# Tuning a minibinder against an Alcanivorax GIY-YIG protein

The target is a GIY-YIG domain-containing protein from Alcanivorax.

Target sequence: MQQWWVYMVECADRSLYTGISTEPARRFHEHNTSPKGARYTRARRPVRPVLLLPGGDRASASQLEARIKRLSRRDKQRLLAALQAEKRQQPLSVWIDTLREP

Starting minibinder: MTDEDMERFIKQLANLAKMLEGKESRLKAIRNIIKMMIPDFKNPELKKKMEEVLKEVEELIKKQ

Computed backbone of the complex, before any changes:
């Protein structure tokens, strides 16, 4: 099955945009350079990636995307900090499993 | 947007790749993502760090 990814980009106005894609690097290019980018991000270029997570299949990635979109900005920043930790304070795999299911 | 924020994203990718050990198809997918992103980096220090992450991912794939 095709691997879906959940991603987040930060726009020039510092707003955050969350999406899903099977080819997130190509999608990042589209957001910055192509008419195929989202209307929101095209108006707020340049954008840069700040989050990438494996989402599994499309349905699972959409559910994870929706949960991330509902997070406050503060909670989104907590998520980003946890994903960037070098030491085992909050293991990424455990955190991802909590978001998705057992 | 700062170079520090991009450095943190690069660390996130490295951590993600380590967590994907044993998942060969996902490791190959993140390798391809990293390869496609490298030309977009204008900062040579950040580009070098991404290339180092790419090497780490390729070594993990080799172990599979």
């Amino acid at each position: 099955m095709q691997q879906w990814w959940v991603y987040m980009v930060e726009c020039a106005d510092r707003s955050l945009y969350t999406g899903i894609s099977t080819e997130p690097a190509r999608r990042f290019h589209e957001h910055n350079t192509s008419p195929k980018g989202a209307r929101y991000t095209r108006a707020r270029r340049p954008v840069r990636p700040v989050l990438l997570l494996p989402g599994g299949d499309r349905a699972s990635a959409s559910q994870l995307e929706a949960r991330i979109k509902r997070l406050s900005r503060r909670d989104k920043q907590r998520l980003l900090a946890a994903l960037q930790a070098e030491k085992r304070q909050q293991p990424l795999s455990v955190w991802i499993d909590t978001l998705r299911e057992p | 947007m700062t170079d520090e924020d991009m450095e943190r994203f690069i660390k996130q990718l490295a951590n993600l790749a380590k967590m994907l050990e044993g998942k060969e198809s996902r490791l190959k997918a993140i390798r391809n993502i990293i390869k496609m992103m490298i030309p977009d980096f204008k900062n040579p220090e950040l580009k070098k760090k991404m290339e180092e992450v790419l090497k780490e991912v390729e070594e993990l794939i080799k172990k599979q």

Nothing here has been measured in the lab: the structures and all changes in binding are a model's predictions.

## Helix 2 beside the target's W5

What happens when I30L swaps the binder's I30, which rests against the target's W5, for its isomer leucine?

Prediction: The mutation is expected to enhance affinity greatly, and this variant becomes the parent sequence, the best so far and the basis for the next trial. L30 only grazes the target's W5 and L52, so contacts alone do not explain the gain. Leucine branches farther from the backbone than isoleucine and may sit more comfortably in helix 2.

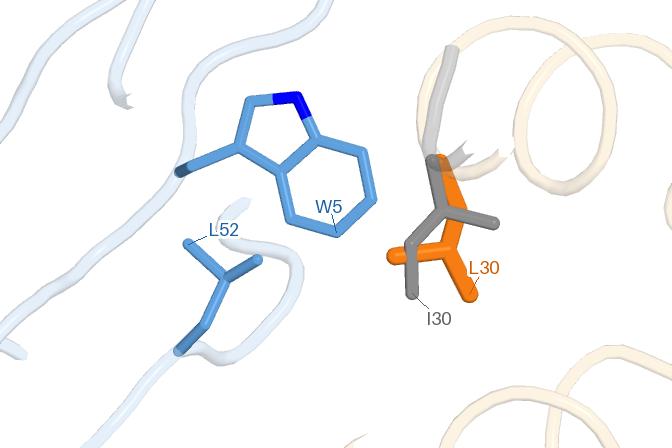
I30L beside the target's W5 and L52, with the old side chain in gray, the new one in orange and target residues in blue. Only one of the repeated predictions is pictured each time, with dashes for its possible hydrogen bonds; the text goes by what most predictions agree on, which may be fewer bonds.

## The N-terminal loop

The binder's T2 makes no consistent contact with the target. What does a tyrosine do there, in T2Y?

Prediction: Binding is modelled to be stronger, and T2Y joins the parent sequence. Y2 lies against the target's P49, while the binder's M1 comes away from target R48. Aromatic rings often stack well on proline, which may account for the gain.

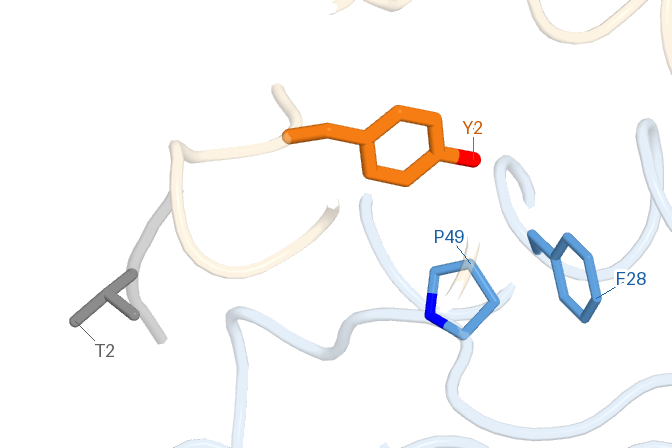
T2Y with the target's F28 and P49, the old binder superimposed on the new pose.

## The target-facing sides of both helices

A29, in the binder's helix 2, sets its methyl group against the target's W5. How does a long, charged side chain fare in A29R?

Prediction: This is a far poorer predicted binder, so alanine stays. R29 meets the target's Q3 instead of W5, the binder shifts position, and its Y2 leaves target P49. The space beside the tryptophan probably suits a small side chain.

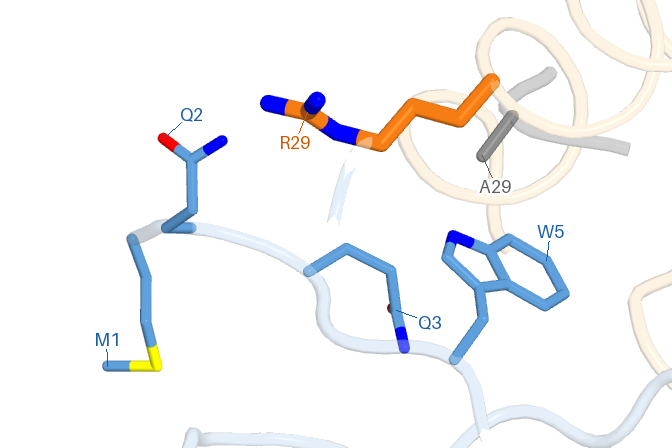
A29R with the target's M1, Q2, Q3 and W5.

In helix 1, the binder's D5 lies against the target's R48 and forms a salt bridge with it. What if D5E extends that charge by one carbon?

Prediction: The mutation is expected to reduce affinity and is not kept. E5 retains the bridge and adds another to target R14, but it sits near the negative charge of target E10, and the binder's Y2 loses target P49. Repulsion or the cost of ordering a longer side chain may outweigh the extra bridge.

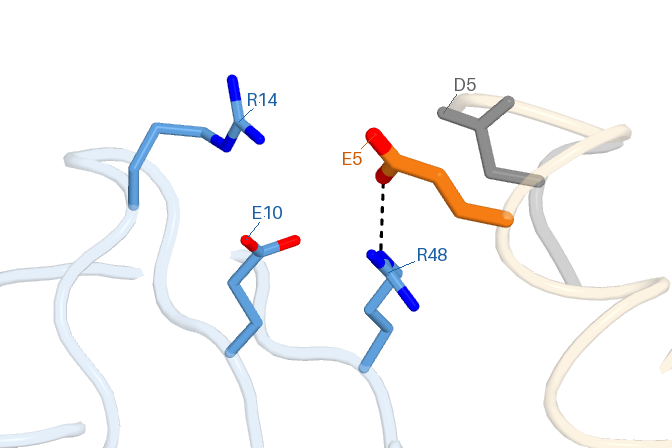
D5E among the target's E10, R14 and R48.

The binder's I33, in helix 2, touches the target's W5, P24 and L52. Does trimming it with I33V matter?

Prediction: Computed binding is essentially unchanged, and the parent sequence keeps isoleucine. V33 holds on to W5 and P24 but no longer reaches L52. Elsewhere, binder L30 settles against target W5, and binder K11 loses a salt bridge to target E86. These gains and losses may roughly cancel.

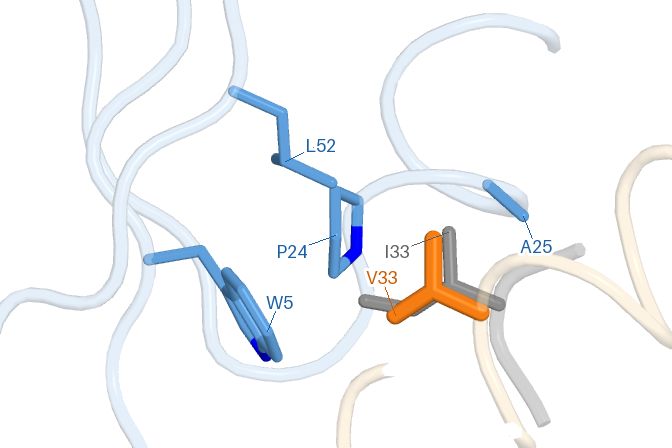
I33V with the target's W5, P24, A25 and L52.

## The patch around the target's F28

Farther along helix 2, the binder's M37 lies across A25 and F28 of a target helix. How does the shorter, branched valine of M37V compare?

Prediction: The computed effect is strongly negative, and methionine stays. The model cannot place this variant reliably, so there are no new contacts to read. Valine may be too short to span the patch, and it is also less suited to a helix.

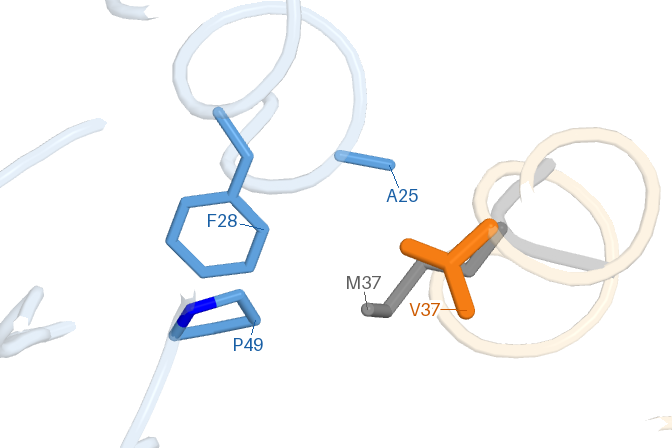
M37V superimposed on the parent's pose, with the target's A25, F28 and P49.

What about M37F, which offers the same target residues, A25 and F28, an aromatic ring in place of methionine?

Prediction: Modelled binding is much weaker, leaving the parent sequence as it is. F37 still touches both residues, and binder M36 picks up target R26, while binder Y2 loses target P49. Taken with valine, this suggests that being hydrophobic is not enough and that methionine's slim, flexible shape matters.

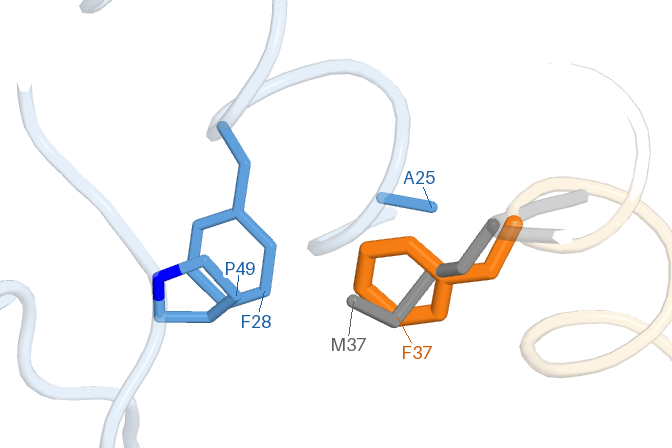
M37F beside the target's A25, F28 and P49.

## Along the target's strands

F9, in the binder's helix 1, covers a stretch of target strand made of P49, V50, L51 and L52. What comes of enlarging its ring with F9W?

Prediction: F9W is expected to reduce affinity sharply and is dropped. W9 touches only P49 and V50, and the binder's Y2 and M6 both lose target P49. The bigger ring apparently cannot lie along the strand as phenylalanine does.

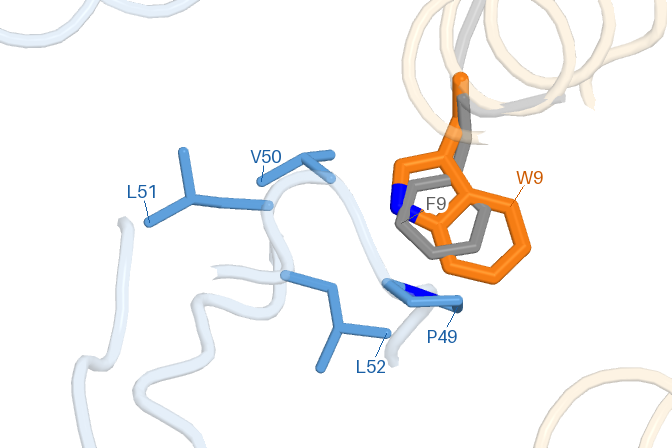
F9W against the target's P49, V50, L51 and L52.

The binder's R26, early in helix 2, makes only glancing contact with the target's Q3, W5, P54 and G56. How does the interface respond to R26F?

Prediction: The variant is a much poorer predicted binder, so arginine remains. F26 rests on target Q3 and P54, and binder Q12 gains target Q84. However, binder Y2 leaves target P49, and the salt bridge from binder K11 to target E86 disappears. The site may prefer a flexible polar residue, since arginine hydrogen bonds to Q3 in the starting design and phenylalanine's ring cannot.

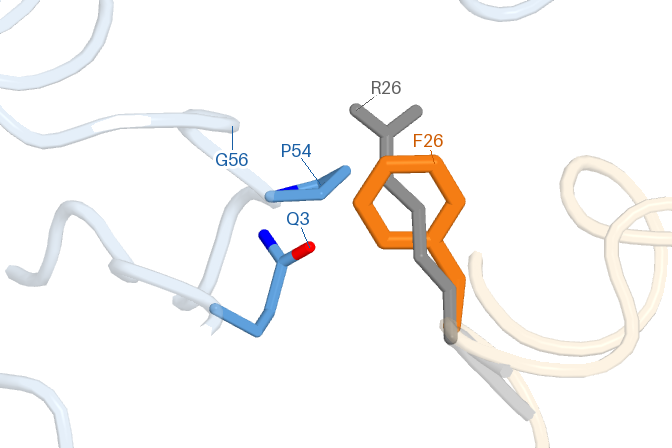
R26F with the target's Q3, P54 and G56.

The binder's L30 just brushes the target's W5 and L52. With Y2 now present, what does returning to isoleucine through L30I do?

Prediction: Expected binding is far weaker, and leucine is retained. No dependable binding arrangement emerges. The result agrees with the first trial and may reflect a role for leucine in shaping the binder itself.

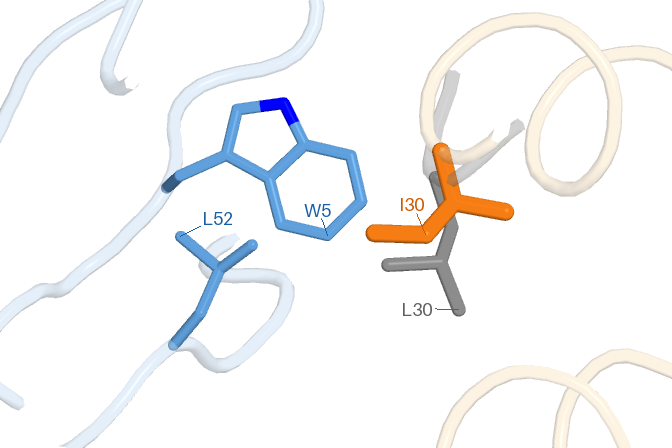
L30I next to the target's W5 and L52.

## Around the target's P24, F28 and P49

Back at the binder's M37, which contacts the target's A25 and F28, what is the effect of a ring bearing a hydroxyl, M37Y?

Prediction: The modelled effect is strongly negative, so the parent sequence keeps M37. The variant's position on the target is uncertain. As with valine and phenylalanine, a plausible reading is that this spot favors an unbranched chain that can bend to fit.

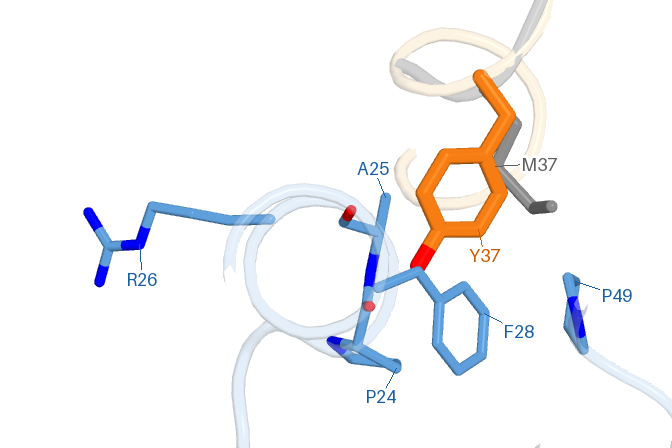
M37Y superimposed on the parent's pose, with the target's P24, A25, R26, F28 and P49.

In the parent sequence, the binder's Y2 leans on the target's P49. What if Y2D trades the ring for a small acid?

Prediction: Y2D makes a poorer predicted binder and is set aside. D2 only skims the target's R48, forming no salt bridge despite the opposite charges. That seems too little to replace the tyrosine.

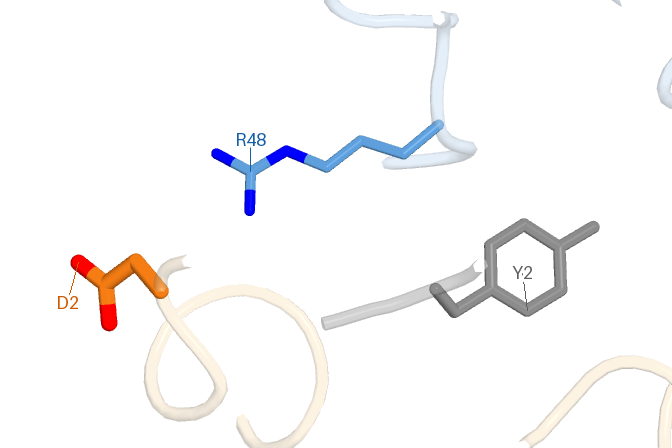
Y2D near the target's R48, the old binder superimposed on the new pose.

The binder's I33 sits among the target's W5, P24 and L52. What follows when I33Y puts an aromatic side chain there?

Prediction: The mutation is expected to enhance affinity, and it enters the parent sequence. Y33 keeps P24 and L52, gives up W5 and reaches target A25. The binder's M36 and M37 gain target R26 and P49 respectively, although binder Y2 loses P49. Tyrosine may seat this part of helix 2 more snugly against the target helix.

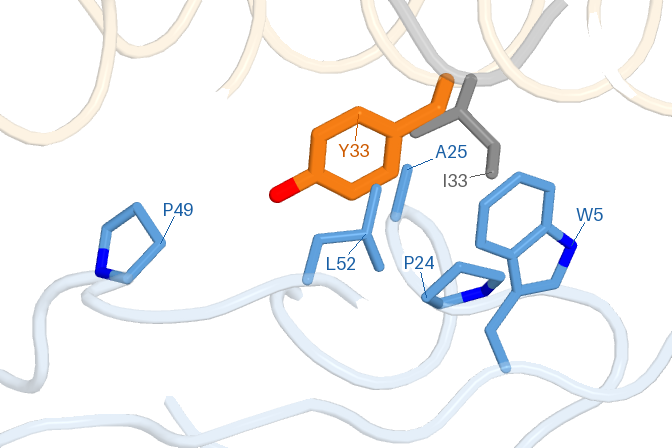
I33Y with the target's W5, P24, A25, P49 and L52.

The binder's F9 now contacts the target's P49, V50 and L51. How does the smaller, aliphatic leucine of F9L do?

Prediction: Computed binding is much weaker, so F9 stays. The model offers no trustworthy placement for this variant. With tryptophan also disfavored, the strand seems to call for a flat ring of phenylalanine's size.

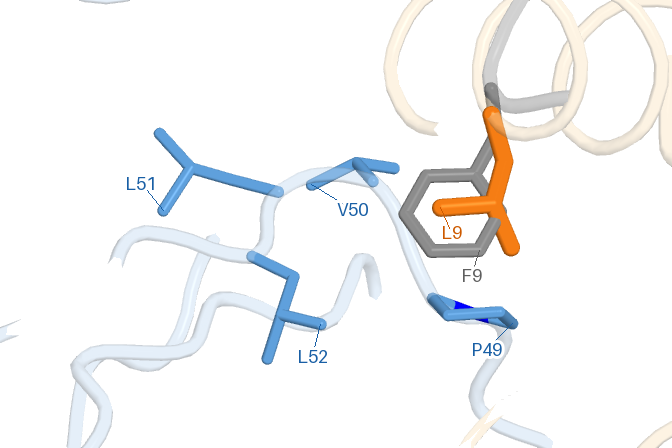
F9L superimposed on the parent's pose, with the target's P49, V50, L51 and L52.

The binder's Y33 lies against the target's P24, A25 and L52. What does the double ring of Y33W bring?

Prediction: This is a far poorer predicted binder, and tyrosine is kept. The complex is too uncertain for its contacts to be interpreted. Since valine, isoleucine and tyrosine are all accommodated, tryptophan may simply be too wide.

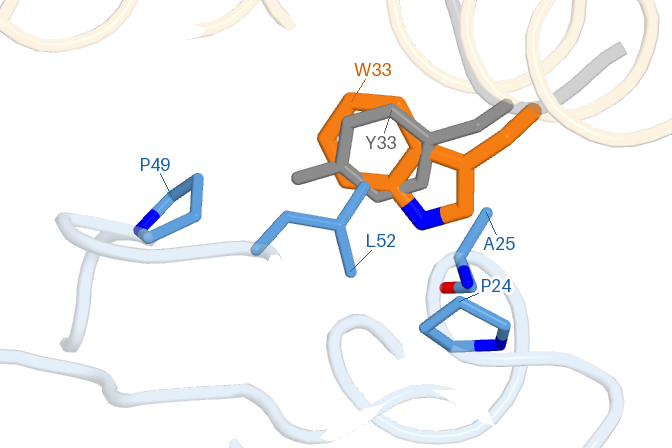
Y33W with the target's P24, A25, P49 and L52.

## Position 30 between the target's W5 and L52

The binder's L30 still touches the target's W5 and L52 only lightly. How does L30I fare with Y33 one helical turn away?

Prediction: It is again expected to reduce affinity greatly, and the parent sequence keeps leucine. The model finds no reliable fit. The preference holds in every background tried, which suggests a cause local to this position, such as helix geometry.

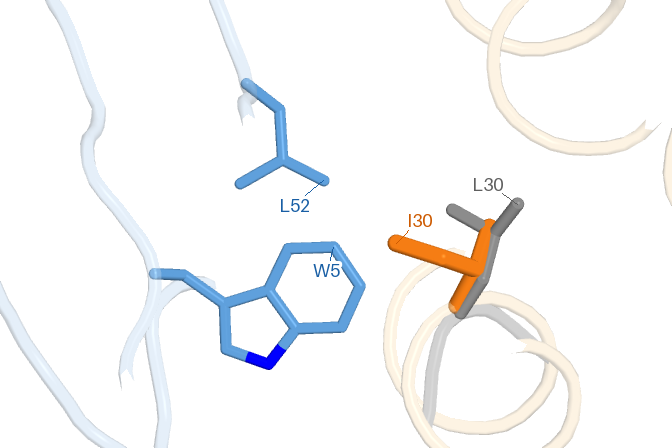
L30I superimposed on the parent's pose, with the target's W5 and L52.

## The whole interface

The best design of the series carries T2Y, I30L and I33Y. Its predicted binding is far stronger than that of the starting minibinder, and its interface is modelled with confidence.

Final sequence: MYDEDMERFIKQLANLAKMLEGKESRLKALRNYIKMMIPDFKNPELKKKMEEVLKEVEELIKKQ

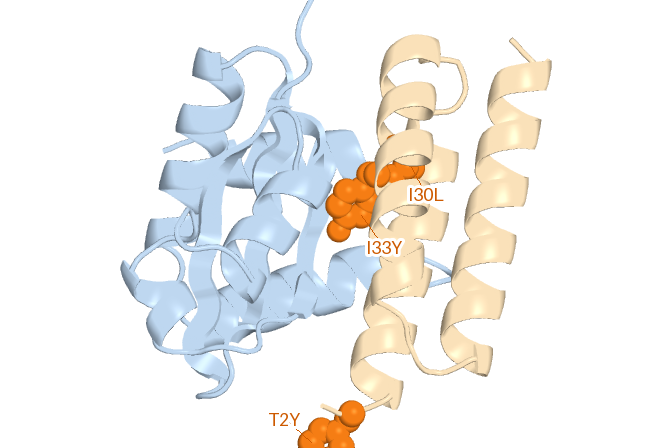
The final complex, with the target in pale blue, the binder in pale orange and the side chains changed by T2Y, I30L and I33Y as orange spheres.

The predictions favor a binder whose helix 1 lays hydrophobic side chains along the target from P49 to P54. Phenylalanine suits position 9 far better than leucine or tryptophan, and the binder's M6, L13, L16 and M19 extend that surface. Polar contacts frame it: binder Q12 hydrogen bonds to the backbone of target V50 and L52, binder N15 to that of target L83 and A85, and binder K11 pairs with target E86. These supporting positions are not varied here. At binder position 5, aspartate is preferred over glutamate as a partner for target R48.

On helix 2, the predictions favor a small alanine at 29 against target W5, tyrosine at 33 against target P24, A25 and L52, and flexible methionine at 37 against target A25, F28 and P49. Arginine at 26 and leucine at 30 matter more than their modest contacts suggest. In the N-terminal loop, tyrosine at 2 does better than threonine or aspartate, though its contact with target P49 is absent from the final model.

The changes to avoid most, going by the predictions, are resizing F9, putting phenylalanine at 26, arginine at 29, isoleucine at 30 or tryptophan at 33, and replacing M37 with valine or an aromatic ring. This target appears to reward a close match in shape more than added bulk.